Substitutions in an antibody Fv against an HPt domain-containing protein

Target, an HPt domain-containing protein from Lunatimonas: MESIGRHIDYDKVEEMVEGDEEFRTQLFQAIQVAIRELQDTYAKGIMLKDMDMIRQARHKIKPTLFLFGLETLNRTLSDGKRLMSAGGMDQDFSDHLRSFMGVINELQEELEKFV

Starting Fv: VH: QVQLQESGPGLVAPSQSLSITCTVSGFPLSDKTINWVRQPPGKGLEWLGMINLRGIATYNSALKSRLSISKDNSKSQVFLKMNSLHTDDTARYYCARMSGDYLDYWGQGTTVTVSS VL: DIVLTQSPASLSASVGETVTITCRASGNIRLYVAWYQQKQGKSPQLLVYYAFLLEDGVPSRFSGSGSGTQYSLKINSLQPDDFGSYYCQHNDNGTTFGGGTKLEIK

A model of the two together, with the target as the first chain:
């Protein structure tokens, strides 16, 4: 799958599915659900200044980040973690959220090509 | 640099069909969902439908029986067809690009008048 | 399907005033709402997405808020350029718009 994808490590996907097309589709569908849940919970956590909600969202997505090599999303979440650790929740997170939403949108568009 | 431009017939008779072309530039049409929206004179925005990256169209349920949306990625063109026109179909017709759930770039629109 | 109800349908205000436009959804839309501005004779332009994020280039006197089924667009210190129509929007495998709010100079 020589794709122009920016977000998914397709070698890791192929290692996991070993040519099973139905399983590949099921995995991409599962990633879509996980990404939408992350979007809902992470952004809401920031709006509410709820660090527990944010931590839970980061924790829940970690297996997906690792298994599918979602490096850009992982960096974006790590950047958010550093901002929150350094300055607390009383900062303006608008620029971070725009970056996060942009990465989520790109990833969702990439996934949509396969489901 | 992102641009969308609608081209349509201007004046159409009742019971005939409407065809509008949206030509896009500044992004690959294969990467984005394109929406069609219309606005009758002095009225609000009405969503007509959209075509996703894979070429699958979704339609406003009230208009579905009369609408067809298709595209040609290689020409960067999206096509709207509406059959069985009424005078109530007189409107300005827009195409718009979707990023996430939101319409971030709009064409200038093209006015279609349905009149005897 | 979600229905969006905007209020008021029209509003007159003076330059310098603060106004609030509301959008009520028929079900929980989880902050997935956008606001568009349409000036007379022009195409709509995205102002706010995800309930509260300003599109690039939008002045900070615009702000969005809300949760669940109730959302608002607030315009502080109205400028002459702010007069026109405003629409809320939601997408869930299909787009719906509110009925619009026409903001007129008093």
């Amino acid at each position: 799958m020589e794709s122009i994808g920016r977000h998914i490590d397709y070698d890791k996907v192929e290692e996991m599915v070993e040519g099973d097309e139905e399983f590949r589709t099921q995995l991409f569908q599962a990633i879509q659900v996980a990404i939408r849940e992350l979007q809902d919970t992470y952004a809401k956590g920031i709006m509410l200044k709820d660090m527990d909600m944010i931590r839970q969202a980061r924790h829940k997505i970690k297996p997906t980040l690792f298994l599918f090599g979602l490096e850009t999303l992982n960096r974006t979440l790590s950047d958010g973690k550093r901002l929150m650790s350094a300055g607390g929740m009383d900062q303006d997170f608008s620029d971070h959220l725009r970056s996060f939403m942009g990465v989520i949108n790109e990833l969702q568009e990439e996934l949509e090509k396969f489901v | 640099q992102v641009q969308l431009q609608e081209s349509g017939p201007g004046l159409v008779a009742p019971s005939q069909s409407l065809s509008i072309t949206c030509t896009v530039s500044g992004f690959p049409l294969s990467d984005k969902t394109i929406n069609w929206v219309r606005q009758p004179p002095g009225k609000g925005l009405e969503w007509l439908g959209m075509i996703n990256l894979r070429g699958i169209a979704t339609y406003n349920s009230a208009l579905k029986s009369r609408l067809s949306i298709s595209k040609d990625n290689s020409k960067s063109q999206v096509f709207l067809k509406m059959n069985s026109l009424h005078t109530d179909d007189t409107a300005r017709y827009y195409c718009a690009r979707m990023s996430g759930d939101y319409l971030d770039y709009w064409g200038q629109g093209t006015t279609v008048t349905v009149s005897s | 399907d979600i229905v969006l109800t905007q209020s008021p349908a029209s509003l007159s205000a003076s330059v310098g005033e603060t106004v609030t436009i509301t959008c009520r959804a028929s079900g929980n839309i989880r902050l997935y709402v956008a606001w568009y501005q349409q000036k007379q004779g022009k195409s709509p332009q995205l102002l706010v997405y995800y309930a509260f994020l300003l599109e690039d280039g939008v002045p900070s006197r615009f702000s969005g808020s809300g949760s669940g089924t109730q959302y608002s667009l607030k315009i502080n210190s109205l400028q002459p350029d702010d007069f026109g129509s405003y629409y809320c929007q939601h997408n869930d495998n299909g787009t719906t718009f509110g009925g619009g709010t026409k903001l007129e100079i008093k």

The site is mostly helical, spanning target residues from Arg36 to Met47 and from Ser94 to Val115. The light chain covers the nonpolar Ala43, Met47, Leu97 and Met101, along with Asp40. The heavy chain meets Arg36 and the charged cluster of Glu109, Glu112 and Lys113.

Binder residues are labelled heavy or light, and numbering runs sequentially along each chain. Every structure, gain, loss and neutral result here is computed rather than measured. Each variant is built on and compared with the incumbent, the best design so far.

Q: What do heavy D31Q and light F52L do to predicted affinity for the target?

A: They lower it sharply. Heavy Asp31 forms a salt bridge with target Lys113, which neutral glutamine cannot do. Light Phe52 rests against target Met47 and Leu97, where leucine offers less surface. Either loss could matter, but the variant has no reliable bound structure to inspect.

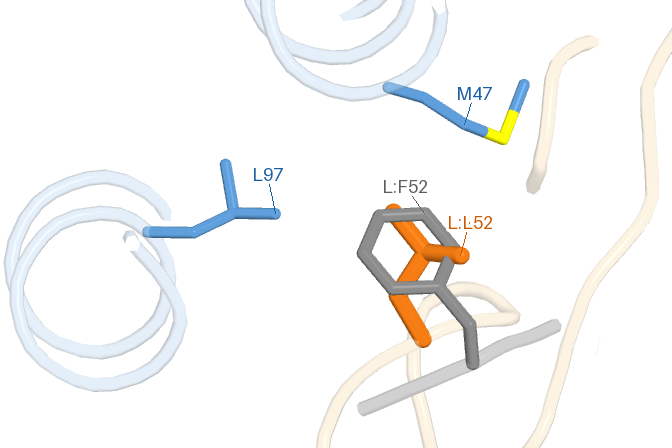
Light F52L beside target Met47 and Leu97, with the old side chain gray, the new one orange and target residues blue. Each close-up shows one of several predicted models, with close polar atoms joined by dashes; the text follows the consensus of the predictions, so the two can differ.

Q: If you tried heavy N52D with light Y50H, what outcome for binding would you anticipate?

A: A steep predicted decline, with the binder's placement uncertain. Heavy Asn52 only grazes target Glu112, but aspartate would bring a like charge near it. Light Tyr50 lies against target Ala43 and Met101, which a smaller, more polar histidine may cover poorly.

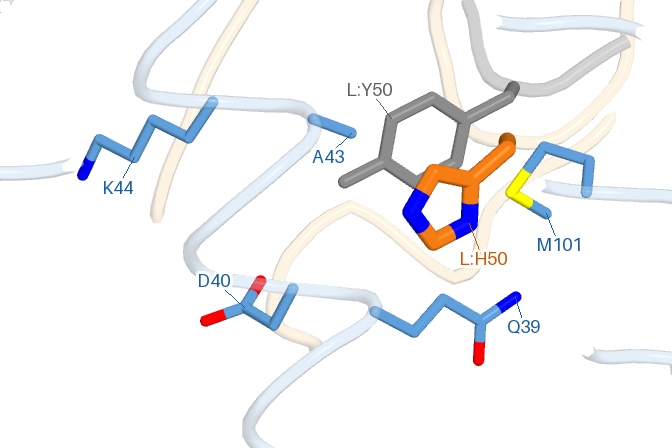
Light Y50H near target Asp40, Ala43 and Met101.

Q: Do heavy N52Q and D101N strengthen the binder's hold on the target?

A: No, predicted binding gets much weaker, and no dependable complex emerges. Neutralizing heavy Asp101 rules out its salt bridge with target Arg36. That is a plausible cause, although the longer side chain at heavy position 52, beside target Glu112, may contribute.

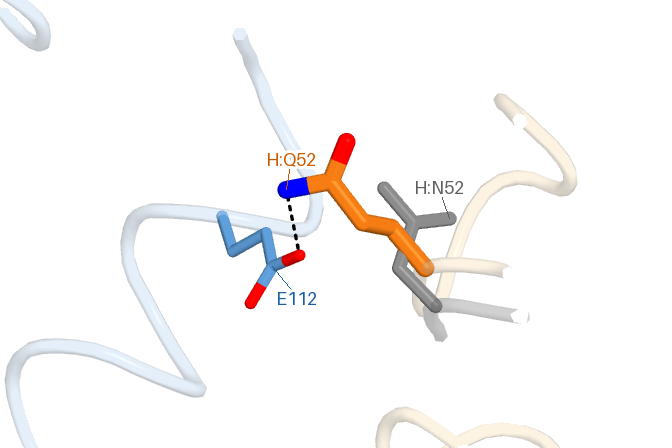
Heavy N52Q beside target Glu112.

Q: Would light E55A hurt how this binder sticks to the target?

A: No, it is predicted to help, and this variant becomes the incumbent. Neither glutamate nor alanine at this CDR-L2 position touches the target consistently, so the contacts do not explain the gain.

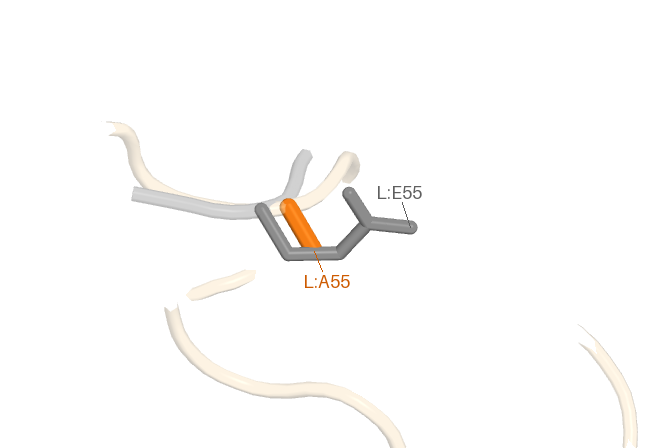
Light E55A, with no target residue close enough to draw.

Q: Plainly put, do light L31K and Y50N help or harm binding?

A: They harm predicted binding badly, leaving no trustworthy placement. Light Leu31 sits against target Met47, and light Tyr50 against target Ala43 and Met101. A charged lysine and a short, polar asparagine probably suit these nonpolar partners poorly.

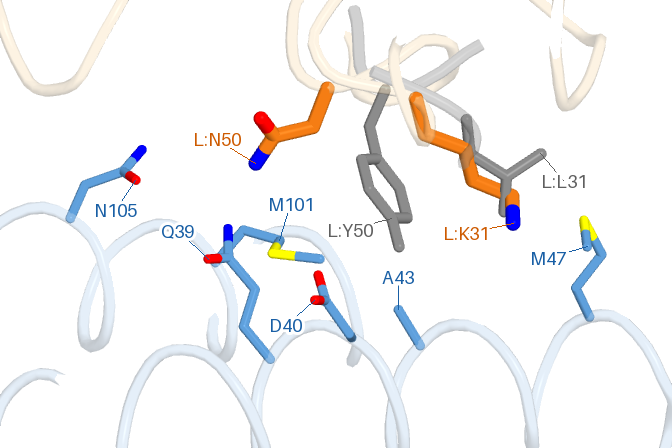
Light Y50N and L31K near target Ala43, Met47 and Met101.

Q: In the computational model, do heavy S99T and light Y32R tighten or loosen the complex?

A: They tighten it, and both carry forward. Heavy Ser99 only brushes target Asn105 and Glu109, whereas threonine, with its extra methyl group, settles against Asn105. Light Tyr32 lies along target Arg36, Gln39 and Asp40, hydrogen bonding to the last. Arginine instead forms a salt bridge with Asp40 and a hydrogen bond with Gln39, while resting against Arg36 despite their like charges.

Light Tyr50 also gains contact with target Gln39 and a hydrogen bond to Asp40. The benefit could come from either substitution or both.

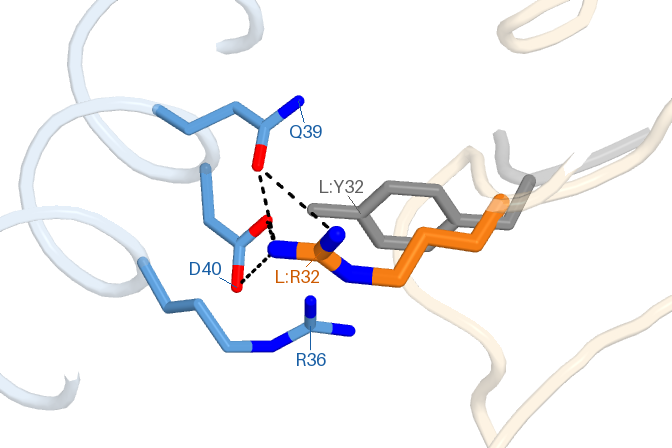
Light Y32R beside target Arg36, Gln39 and Asp40.

Q: What do heavy R54S and light Y50F do to predicted affinity?

A: They lower it. Heavy Arg54 leans on target Lys113 and hydrogen bonds to the Val115 backbone, while the short serine hardly reaches the target. Light Phe50 keeps the ring's contacts with target Gln39, Ala43 and Met101 but, lacking a hydroxyl, loses hydrogen bonds to Asp40 and the Gln39 backbone. Lost polar contacts on either chain may be responsible.

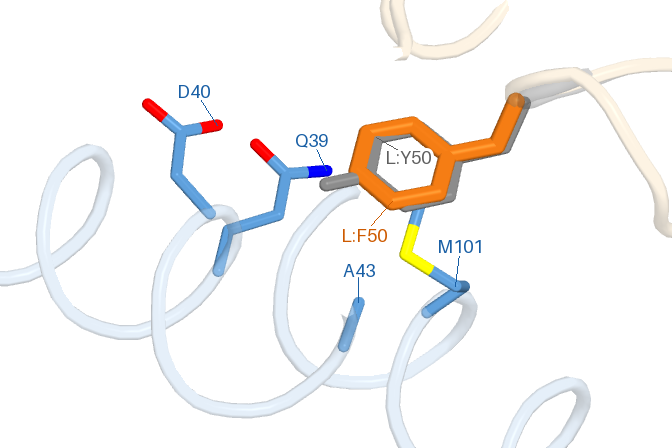
Light Y50F among target Gln39, Asp40, Ala43 and Met101.

Q: What would you anticipate for binding if you tried heavy L53F with G100R?

A: A large predicted decline, with no well-defined complex. Heavy Leu53 fits against target Glu109, Glu112 and Lys113, and heavy Gly100 skims target Asn105 and Glu109. Both replacements are bulkier, so crowding is a possible cause.

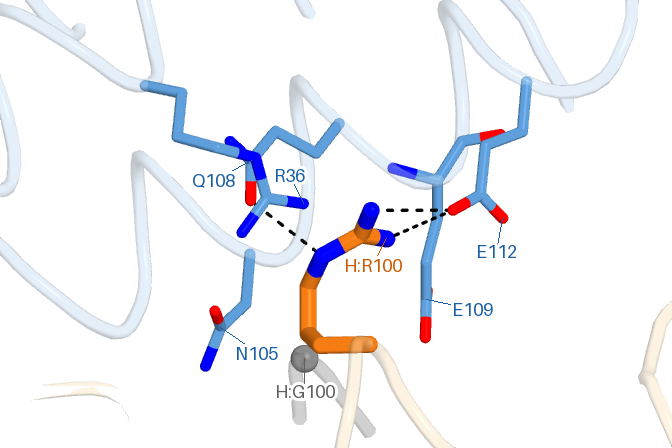
Heavy G100R near target Arg36, Asn105, Gln108 and Glu109.

Q: Does light N91M strengthen the binder's grip on the target?

A: No, predicted binding stays roughly where it was, and the incumbent stands. Neither side chain at this CDR-L3 position makes lasting target contact. Light Arg32 loses its hydrogen bond to target Gln39, suggesting that this bond matters little.

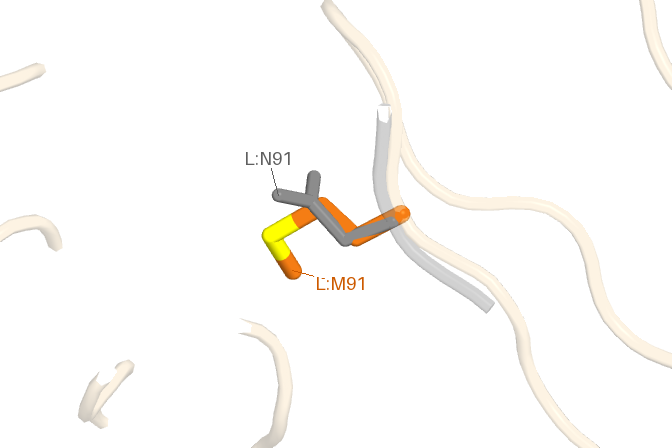
Light N91M, with no target residue within drawing range.

Q: Would heavy K32N and G100L hurt how the binder sticks?

A: Yes, they are predicted to hurt greatly, and the bound arrangement becomes uncertain. Heavy Lys32 lies against target Glu109 and pairs with its charge, which asparagine cannot do. Leucine at heavy position 100 may also crowd the interface or restrict a loop shape that glycine allows.

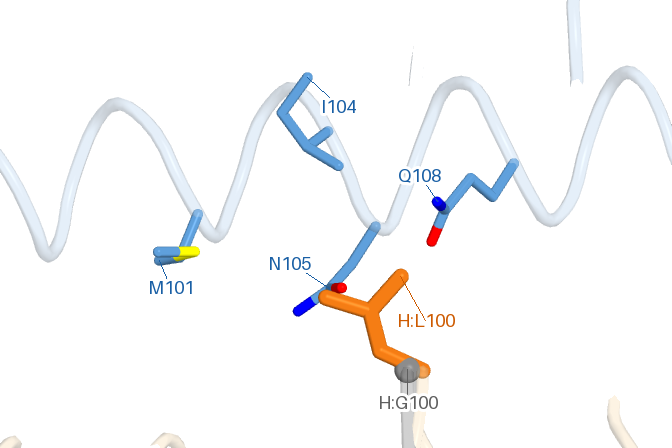
Heavy G100L, laid onto the incumbent's pose, near target Met101, Ile104, Asn105 and Gln108.

Q: In plain terms, do heavy D101K and light L53T help or harm binding?

A: They do severe harm in the prediction, which yields no reliable new contacts. Heavy Asp101 pairs with target Arg36, so lysine probably turns attraction into repulsion. Light Leu53 meets target Leu97, a nonpolar contact that the smaller, polar threonine may weaken.

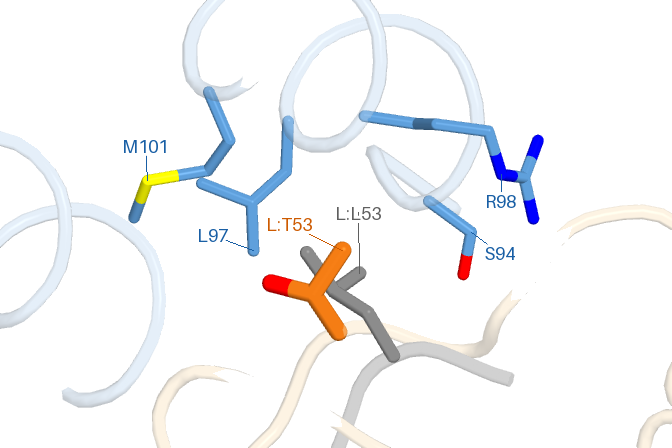
Light L53T near target Ser94, Leu97, Arg98 and Met101.

Q: Do heavy L53Q and light R32Y tighten or loosen the modelled complex?

A: They loosen it greatly. Heavy Gln53 trades leucine's packing against target Glu109, Glu112 and Lys113 for hydrogen bonds to Glu112 and the Glu109 backbone. Restored light Tyr32 hydrogen bonds to target Arg36 and Asp40 but gives up the salt bridge, while light Tyr50 loses its packing against target Gln39 and its bond to Asp40. The new hydrogen bonds apparently cannot make up for these losses.

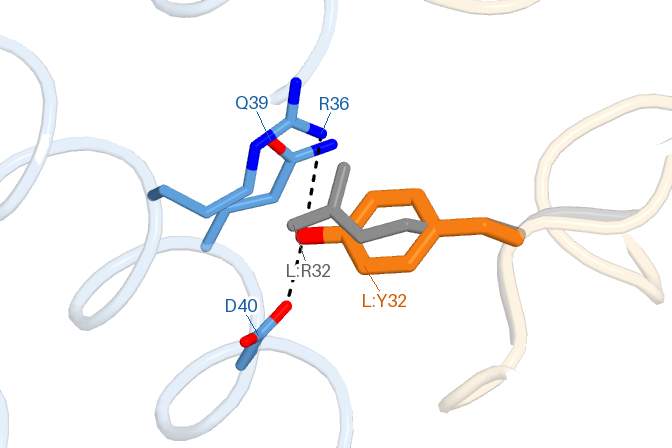
Light R32Y beside target Arg36, Gln39 and Asp40.

Q: What do heavy M98L and light A51S do to computed affinity?

A: They raise it, and this variant becomes the incumbent. Heavy position 98 only grazes target Glu109 with either side chain, and light position 51 has no consistent target contact before or after. Light Arg32 even loses its hydrogen bond to target Gln39. The contacts leave this gain unexplained.

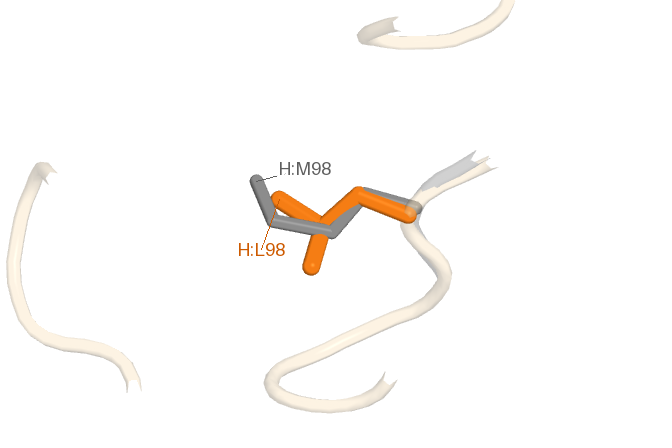
Heavy M98L, with no target residue near enough to show.

Q: If you tried light L53V, what would you expect for binding?

A: Essentially no predicted change, so leucine stays. Light Leu53 presses against target Leu97 and Met101, which the shorter valine scarcely reaches. Neighboring light Phe52 gains contact with target Ala43, perhaps compensating.

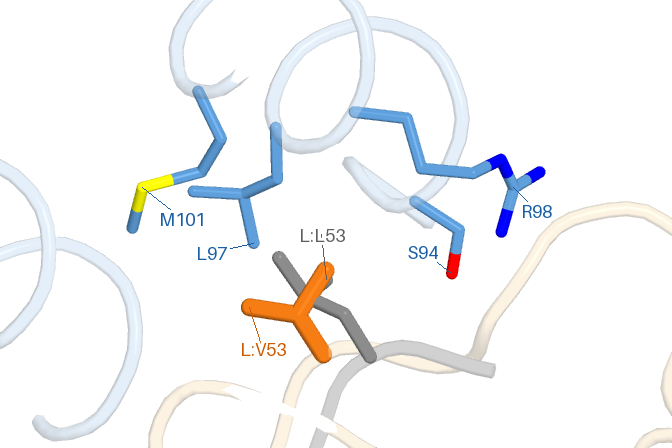
Light L53V near target Leu97, Arg98 and Met101.

Q: Do light R30Y and R32K strengthen the binder's hold?

A: No, predicted binding gets weaker. Both arginines form salt bridges with target Asp40. Light Tyr30 loses its bridge and makes only glancing contact, while light Lys32 keeps its bridge but no longer rests against target Arg36, whose like charge remains close. Either loss could explain the decline.

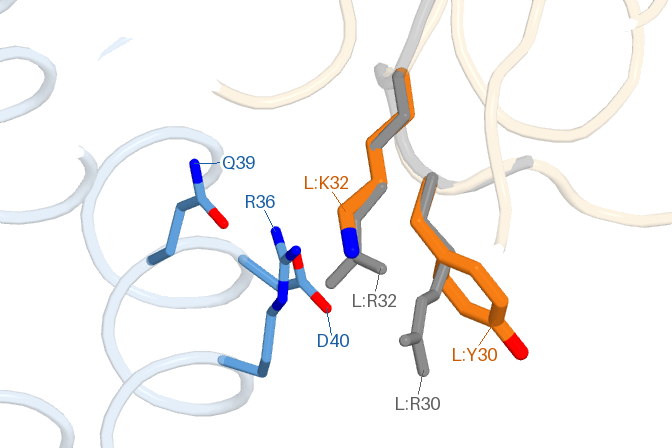
Light R32K and R30Y beside target Arg36, Gln39 and Asp40.

Q: Would heavy S30T hurt how the binder sticks?

A: No, the prediction shows no real effect, and the incumbent stays. Serine and threonine both just brush target Lys113, so the added methyl group seems to have little to engage.

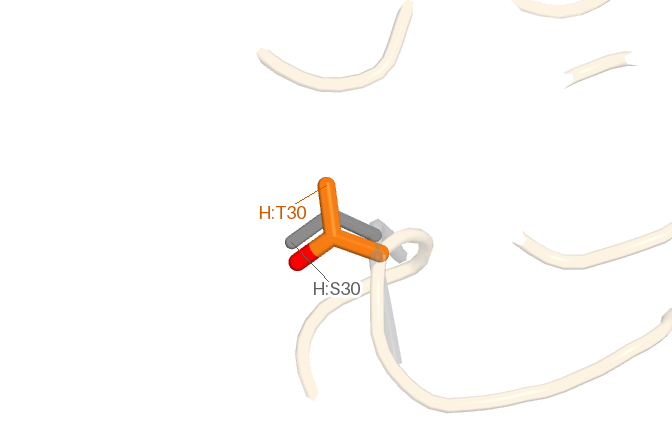
Heavy S30T, with no target residue close enough to draw.

Q: Simply put, do heavy R54Y and G100L help or harm binding?

A: They harm predicted binding greatly, and the binder cannot be placed with confidence. Heavy Arg54 lies along target Glu112, Lys113 and Val115 and hydrogen bonds to the Val115 backbone, an arrangement that a rigid, neutral tyrosine may not reproduce. Replacing heavy Gly100 again adds bulk near target Asn105.

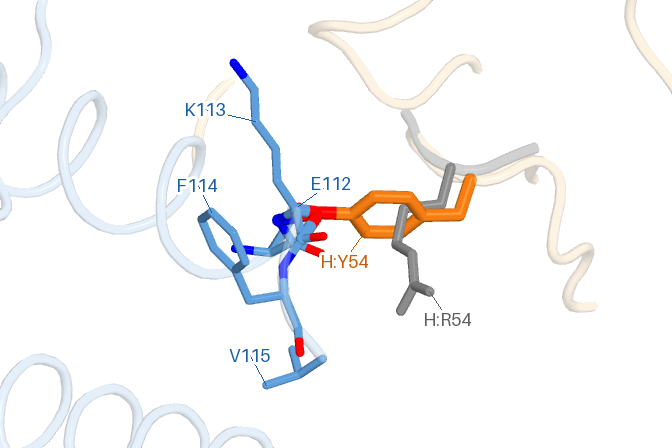
Heavy R54Y near target Glu112, Lys113, Phe114 and Val115.

The best design carries heavy M98L and S99T with light Y32R, A51S and E55A, and is predicted to bind far better than the start, with a confidently modelled interface.

Final Fv: VH: QVQLQESGPGLVAPSQSLSITCTVSGFPLSDKTINWVRQPPGKGLEWLGMINLRGIATYNSALKSRLSISKDNSKSQVFLKMNSLHTDDTARYYCARLTGDYLDYWGQGTTVTVSS VL: DIVLTQSPASLSASVGETVTITCRASGNIRLRVAWYQQKQGKSPQLLVYYSFLLADGVPSRFSGSGSGTQYSLKINSLQPDDFGSYYCQHNDNGTTFGGGTKLEIK

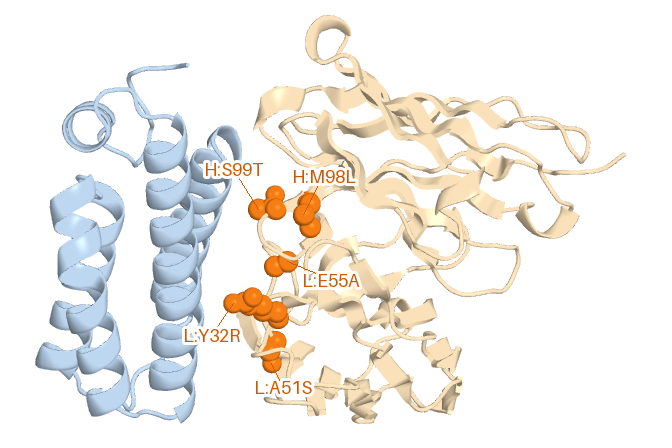
The whole final complex, with the target pale blue, the binder pale orange and side chains that differ from the start as orange spheres.

Against this target, the predictions favor matched charges around a nonpolar patch. Light Arg30 and Arg32 pair with target Asp40, heavy Asp101 with target Arg36, heavy Lys32 with target Glu109, and heavy Asp31 with target Lys113. Aromatic and aliphatic side chains at light Leu31, Tyr50, Phe52 and Leu53 cover target Ala43, Met47, Leu97 and Met101. Light Tyr50 also offers its hydroxyl to target Asp40, and valine is tolerated at light position 53.

Toward the target's C-terminus, the favored design packs heavy Thr99 against target Asn105, fits heavy Leu53 against the charged cluster, and reaches the target Val115 backbone with heavy Arg54. The predictions also favor light Ala55, and heavy Leu98 together with light Ser51, despite little direct contact.

They disfavor variants that remove or reverse the paired charges, replace light Tyr50, or put a large side chain at heavy Gly100. Each of those substitutions comes paired with another, so these cautions are inferred from patterns across variants.